The target is a PTS EIIB type-3 domain-containing protein from Bacillota.

Target sequence: MLNIVLLCQFGASTGMLAERIKTAAAKRGEEAIVNAYSFSRIRDVIDGADVILLGPQIRFQKAALEKEYADKGVPFTVIDTQAYGMLNGDRIYSDAKARIEEYNKG

Starting nanobody, numbered sequentially along the chain: QVQLVESGGGLVQAGGSLRLSCAASGSVSRIIYSGWYRQAPGKQRELVATILLGGFTEYADSVKGRFTISRDNAKNTVYLQMNSLKPEDTAVYYCRHITLEGSDVYDYWGQGTQVTVSS

The predicted pose of the binder on its target:
């Protein structure tokens, strides 16, 4: 069961996106934990995450967060901007899985 | 070259209304995300309302039911209708666009418009 963490600016205003991603997993016969947080909460939520998804509105934080949390062994990726704008849960779920697979290959 | 210009701010009594506009100068490609933010003196900038390309909207709890974000795609203009204004809504209001131009993502901010709500 994948633990997908969404980080956004100033809180969990992306709950609809989290539900769309859960639905995409269910359509594939898979189960995922998907929760959204303010990016300031990353220290509290990164342990146990399989992937960190960054909203495009905070995309410039990626490099600093990757550096600060480099020892956690958790891949980061920025959500595709168009998929975010359309709340395309299927594309976002596929991209998240692809990032995890890429990360595990090294 | 794109500049965002906010307008419609001003002084209003509590209970009143204002409509903010955010117009883009120049040619703007696909606007994926538009947001209104506000910053009161001594406070952090906070997200007030968003509208996405697909038409989905979200609001801060403090403004739900009072503020409405909308967009006129023909004019590339985003609006914030602010009703039932309270003194705590006093802030500088900023608009933000995130655009997709080919494979490149751009972020634009306006310079802000002051909203002052007197009691």

None of these binders has been made or tested, so every structure and binding effect is a prediction.

## Step 1

Q: In the binder's CDR3, I98 rests against target Q57, and L100 grazes target Q82. What do I98V and L100I do together?

A: The pair underperforms the starting design by a wide margin in silico, with no reliable binding pose. Shortening residue 98 may weaken packing on Q57, but neither mutation is isolated here.

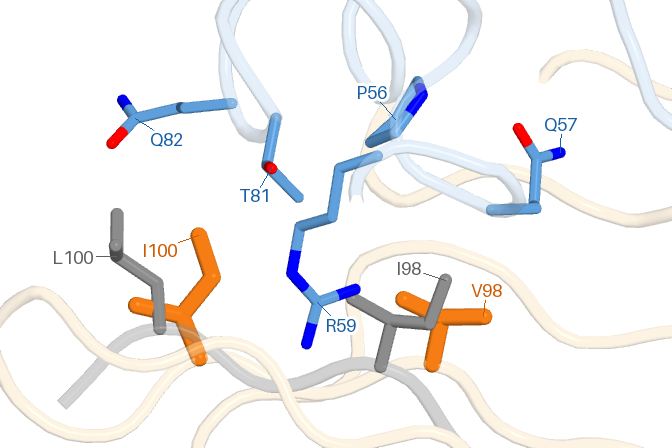
I98V and L100I are shown near target Q57 and Q82, with old side chains gray, new ones orange and target residues blue. The close-ups each come from a single predicted structure, whose polar contacts are dashed; the text follows the consensus of the predictions, so the two can differ.

## Step 2

Q: V105, in the binder's CDR3, packs against target R59 and T81. How does V105Y fare?

A: It is predicted to diminish binding sharply, and no convincing pose emerges. A tyrosine ring may be too bulky for this spot.

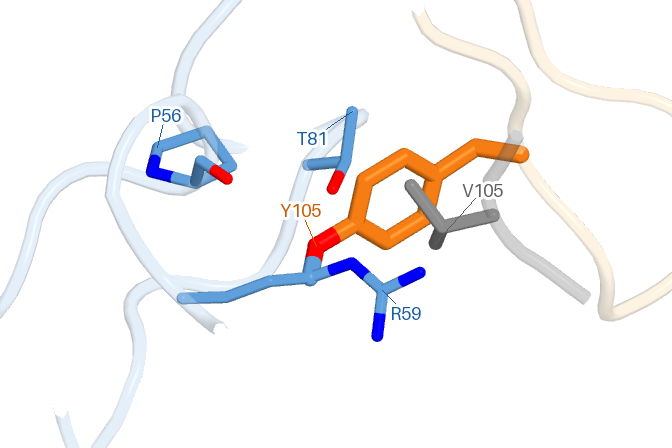
V105Y is shown with target P56, R59 and T81.

## Step 3

Q: What happens when I98Y puts an aromatic ring at the binder's contact with target Q57?

A: The variant badly underperforms in silico and cannot be placed with confidence. With valine also faring poorly, albeit in a pair, this site may need something close to isoleucine's size and shape.

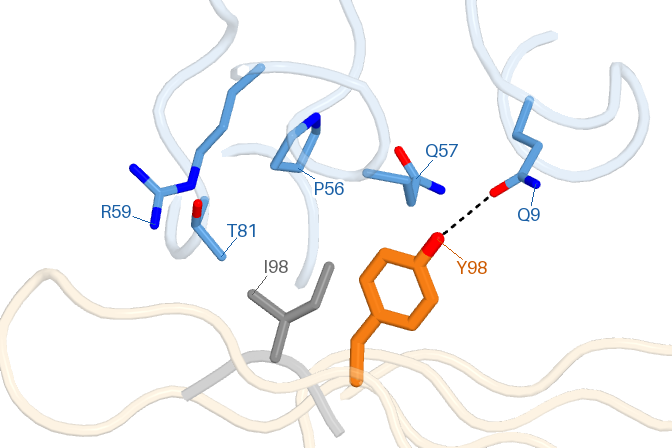
I98Y is shown with target Q9, P56, Q57 and R59.

## Step 4

Q: The binder's CDR1 residue I32 leans on T81 in a target helix. What is the effect of I32D?

A: It is predicted to diminish binding greatly, leaving no dependable pose. Aspartate probably gives up nonpolar packing and brings a charge that is costly to shield from water.

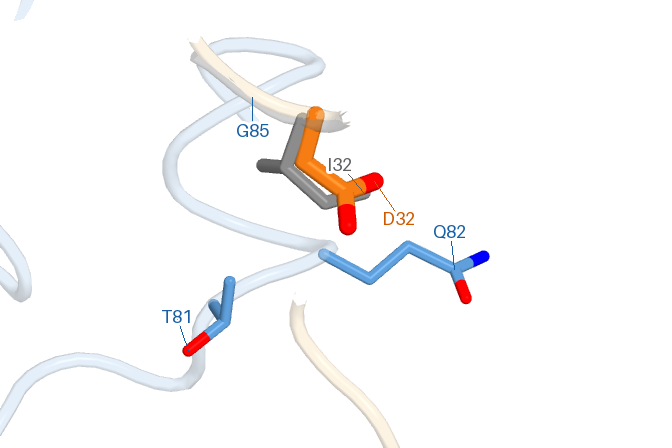
I32D is overlaid on the earlier design's pose beside target T81, Q82 and G85.

## Step 5

Q: L52, in the binder's CDR2, nestles against target Y84, G85 and L87. What does L52D do?

A: In silico, it underperforms heavily, and its placement is uncertain. This largely nonpolar patch likely suits leucine while offering a carboxylate no compensating charge.

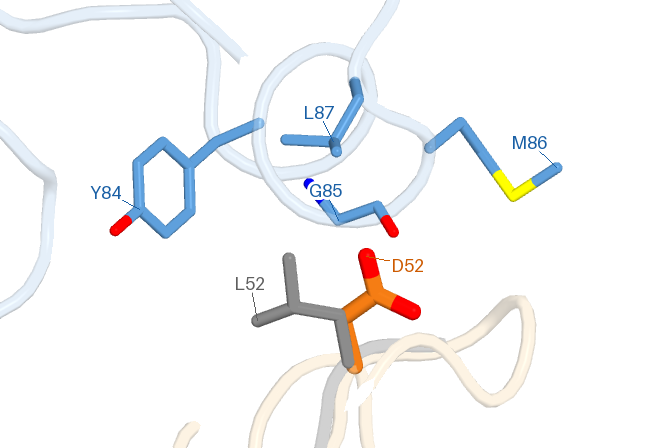
L52D is overlaid on the earlier design's pose beside target Y84, G85, M86 and L87.

## Step 6

Q: Y106, in the binder's CDR3, only brushes target R59. How does Y106L compare?

A: Predicted binding is essentially unchanged, so the start remains the working design. Leucine also only brushes R59, suggesting the ring contributes little. Elsewhere, binder E58 gains hydrogen bonds to the backbone of target G11 and A12 and packs on A12, without net benefit.

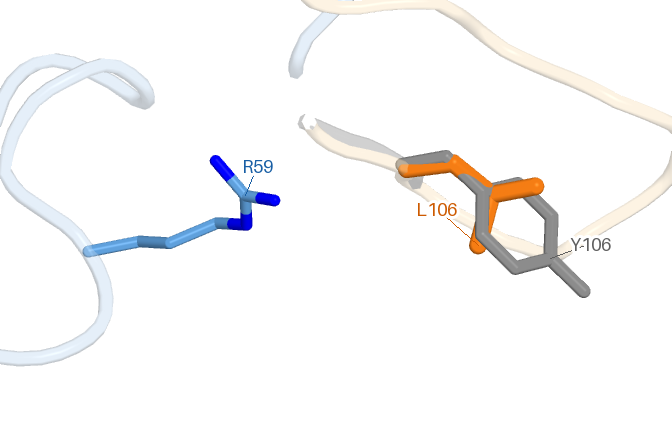
Y106L is shown beside target R59.

## Step 7

Q: The binder's CDR1 residue Y33 makes glancing contact with target Y84. What comes of Y33W?

A: It matches the working design in silico and is not kept. Tryptophan packs against target Q57 and Y84, but binder F56 loses contact with target R20 and M86. The gain and loss may cancel.

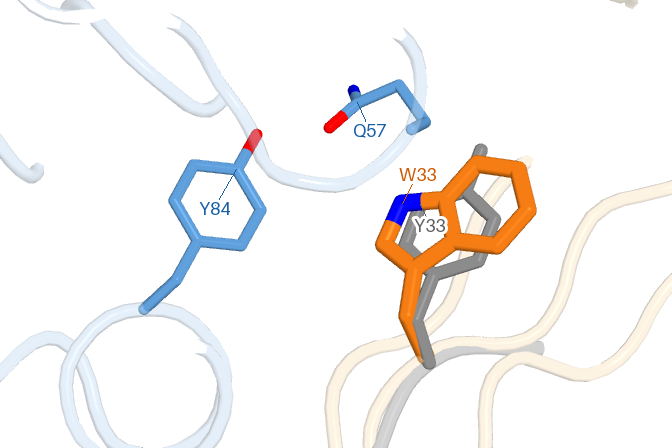
Y33W is shown with target Q57 and Y84.

## Step 8

Q: L53, in the binder's CDR2, lies against target G85 and M86. What follows from L53V?

A: It is predicted to boost binding, and this variant becomes the working design. Valine keeps both contacts, while binder L100 now packs on target Q82 and binder F56 loses target M86. The shorter side chain may let the binder settle better against this helix.

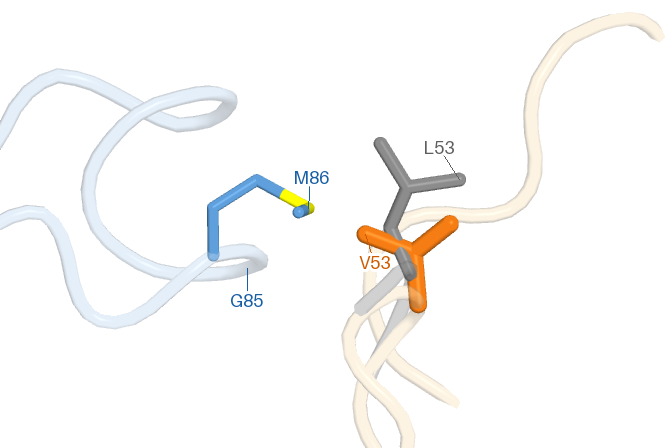
L53V is shown with target G85 and M86.

## Step 9

Q: Binder V53 touches target G85 and M86, while S103 in CDR3 has no lasting target contact. How do V53L and S103G fare together?

A: They underperform the working design in silico. Leucine touches the same two residues, and glycine makes no steady contact. Undoing the previous mutation is the likely cause, although extra loop flexibility from glycine could contribute.

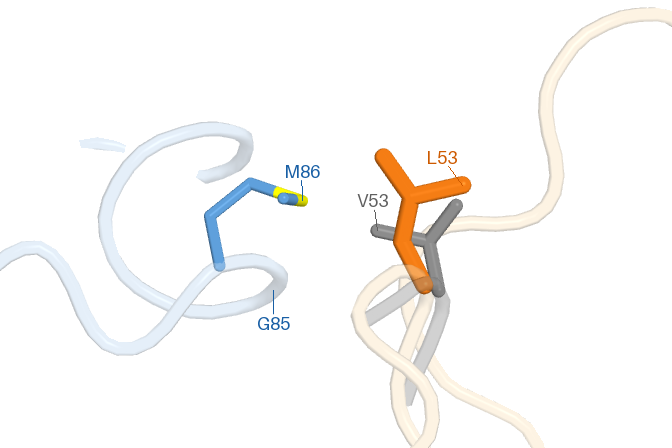
V53L is shown with target G85 and M86.

## Step 10

Q: Binder V53 meets target G85 and M86. E58, also in CDR2, now packs on target A12 and S13 and hydrogen-bonds to the backbone and side chain of S13. What do V53Y and E58T do?

A: Together they are predicted to diminish binding severely, with no trustworthy pose. Tyrosine may crowd the helix, or threonine may be too short to reach the loop; the two effects cannot be separated.

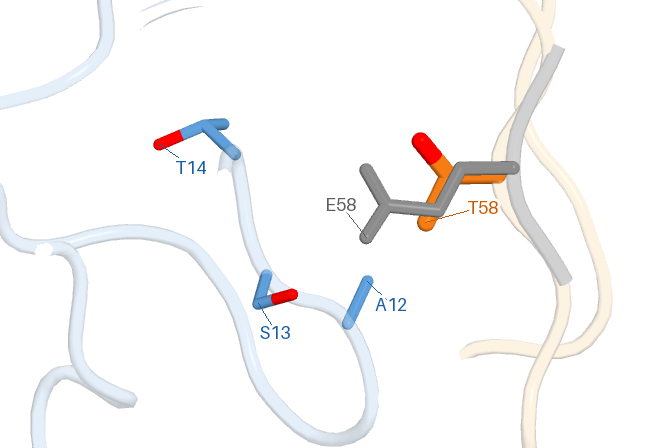
E58T is overlaid on the earlier design's pose beside target A12, S13 and T14.

## Step 11

Q: In the working design, binder I32 contacts target T81, and binder Y33 packs on target Q57. What about I32H with Y33H?

A: This variant underperforms drastically in silico and finds no well-defined pose. Two polar imidazole rings may pack less well than the originals, though either mutation could be responsible.

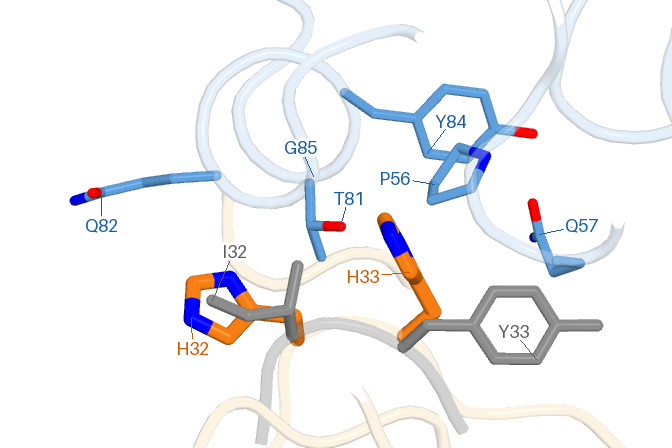
I32H and Y33H are shown with target Q57, T81 and Y84.

## Step 12

Q: Binder I32 rests on target T81, and binder L100 on target Q82. How does I32Y with L100D compare?

A: The combination is predicted to diminish binding. Tyrosine reaches both T81 and Q82, but binder V105 loses T81. Aspartate still touches Q82 and sits near the like-charged target D80. Repulsion or the ring's bulk could explain the decline.

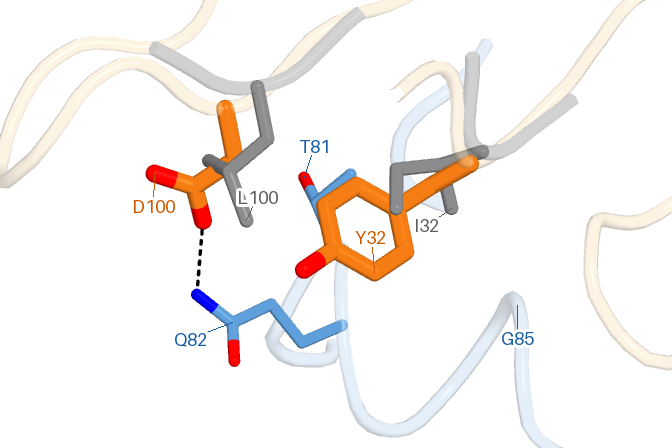
I32Y and L100D are shown with target T81, Q82 and G85.

## Step 13

Q: Binder Y106 skims the positively charged target R59. What does Y106D do?

A: It performs on par with the working design in silico and is left behind. Aspartate only skims R59 too, forming no salt bridge, so it is probably poorly placed to use its charge.

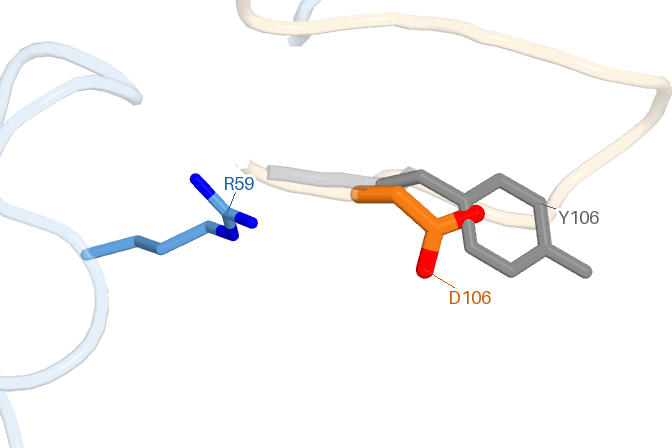
Y106D is shown beside target R59.

## Step 14

Q: Neither S34 in the binder's CDR1 nor S103 in its CDR3 steadily touches the target. What is the effect of S34T with S103R?

A: The pair outperforms the working design in silico, and both mutations are carried forward. Neither new residue makes steady target contact, so the contacts do not explain the gain. Loop shape or overall charge may matter, but neither mutation can be credited alone.

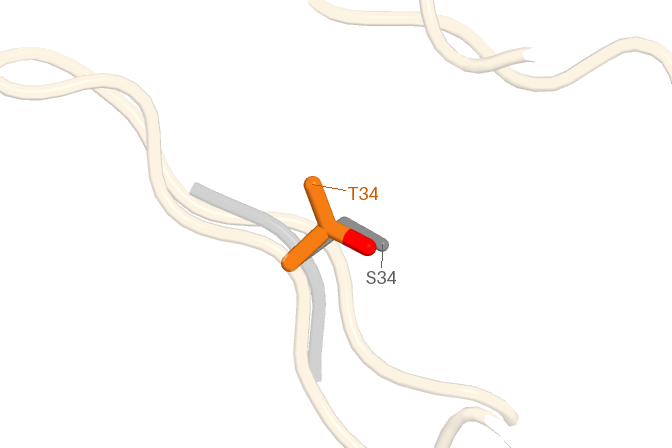
S34T is shown, with no target residue close enough to be drawn.

## Step 15

Q: Binder L52 packs against target Y84, G85 and L87. How does its isomer fare in L52I?

A: The swap is predicted to diminish binding. Isoleucine retains all three contacts, but binder F56 loses target R20. Branching nearer the backbone may shift CDR2, suggesting that shape matters here as well as nonpolar character.

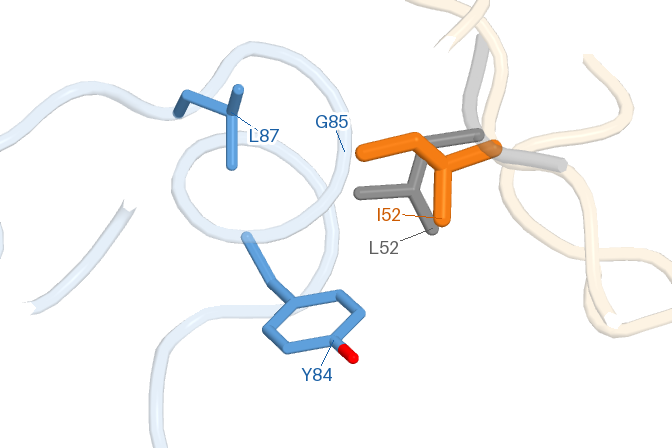
L52I is shown with target Y84, G85 and L87.

## Step 16

Q: R30, in the binder's CDR1, lightly touches target Q82, as binder Y106 does target R59. What do R30V and Y106R do?

A: Predicted binding holds level, and neither is retained. Valine has no steady contact, arginine only grazes R59, and binder V105 gains a backbone hydrogen bond to R59. Both mutated positions seem peripheral.

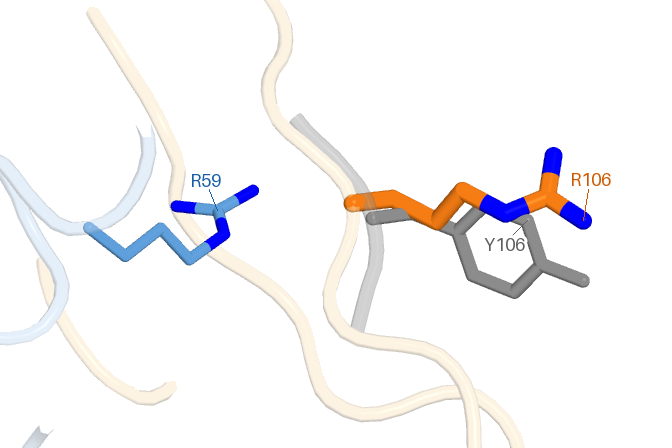
Y106R is shown beside target R59.

## Step 17

Q: Binder L100 now packs against target T81 and Q82. What does L100I do alone?

A: It ties with the working design in silico, so leucine stays. Isoleucine keeps both contacts, suggesting either shape fits. That points toward I98V as the cause in step 1, although the background differed.

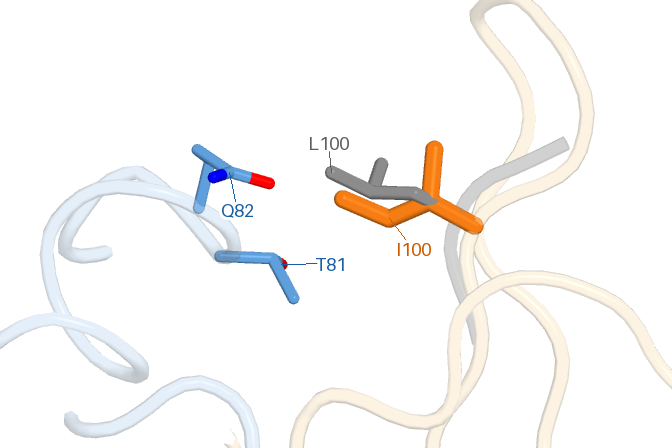
L100I is shown with target T81 and Q82.

## Step 18

Q: Binder V105 sits against target T81 in the working design. What comes of V105T?

A: Little change in binding is predicted, and valine stays. Threonine hydrogen-bonds to T81, packs on target R59 and bonds to it through the backbone. It has valine's size, unlike tyrosine, but its new bonds may only repay the cost of shedding water.

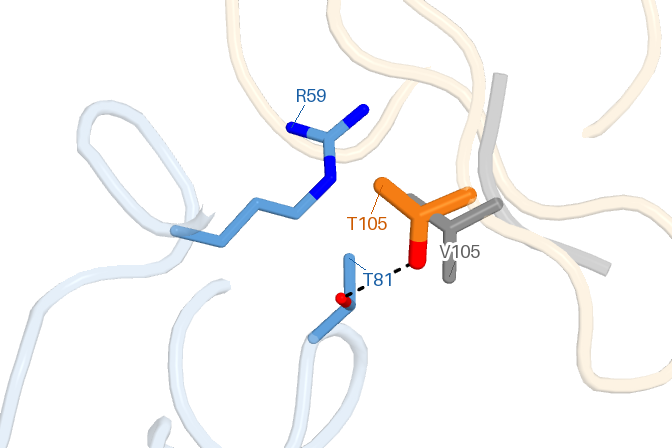
V105T is shown with target R59 and T81.

## Step 19

Q: Binder I32 packs against target T81. How does I32V compare?

A: The two designs are about even in silico, and isoleucine is kept. Valine preserves the contact, and binder R30 gains a hydrogen bond to target Q82. A compact nonpolar side chain appears sufficient.

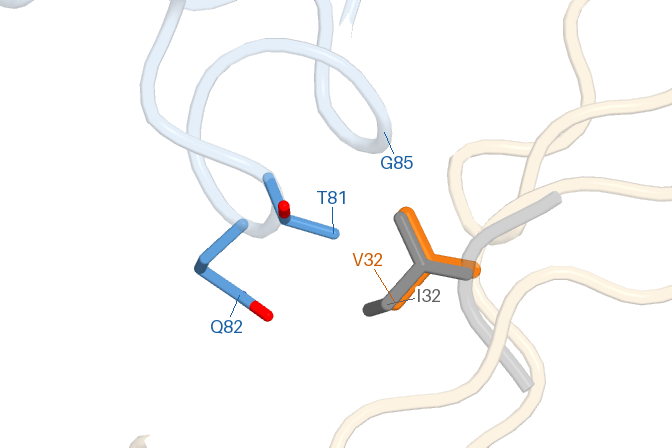
I32V is shown with target T81, Q82 and G85.

## The final design

The best design carries S34T, L53V and S103R. It far outperforms the start in silico, with a moderately confident predicted interface.

Final sequence: QVQLVESGGGLVQAGGSLRLSCAASGSVSRIIYTGWYRQAPGKQRELVATILVGGFTEYADSVKGRFTISRDNAKNTVYLQMNSLKPEDTAVYYCRHITLEGRDVYDYWGQGTQVTVSS

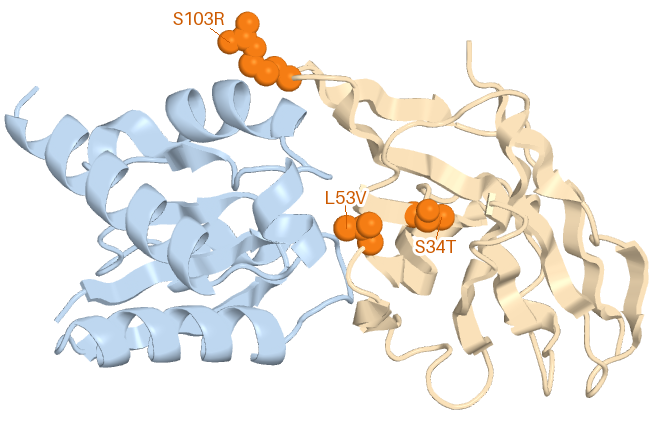
The final complex shows the target in pale blue, the binder in pale orange and the side chains that differ from the start as orange spheres.

The predictions favor well-fitted nonpolar side chains along the target's T81 to L87 stretch: leucine at binder position 52, valine at 53, and isoleucine or valine at 32 and, among those two branched shapes, the same tolerance extends to leucine or isoleucine at 100. Position 105 accepts valine or threonine. Against target Q57, they favor isoleucine at 98 and a large aromatic at 33.

Other binder contacts persist but were never tested alone. G54 makes a backbone hydrogen bond with target G85, F56 packs on target M16, R20 and L87, and E58 bonds to the backbone of target S13 and T14. R96 bonds to the backbone of target Q57, and D107 forms a salt bridge with target R59.

The predictions favor keeping T34 and R103 together and tolerate varied residues at 106. They disfavor aspartate at 32 or 52, isoleucine at 52, tyrosine at 98 or 105 and, less certainly, a negative charge near target D80.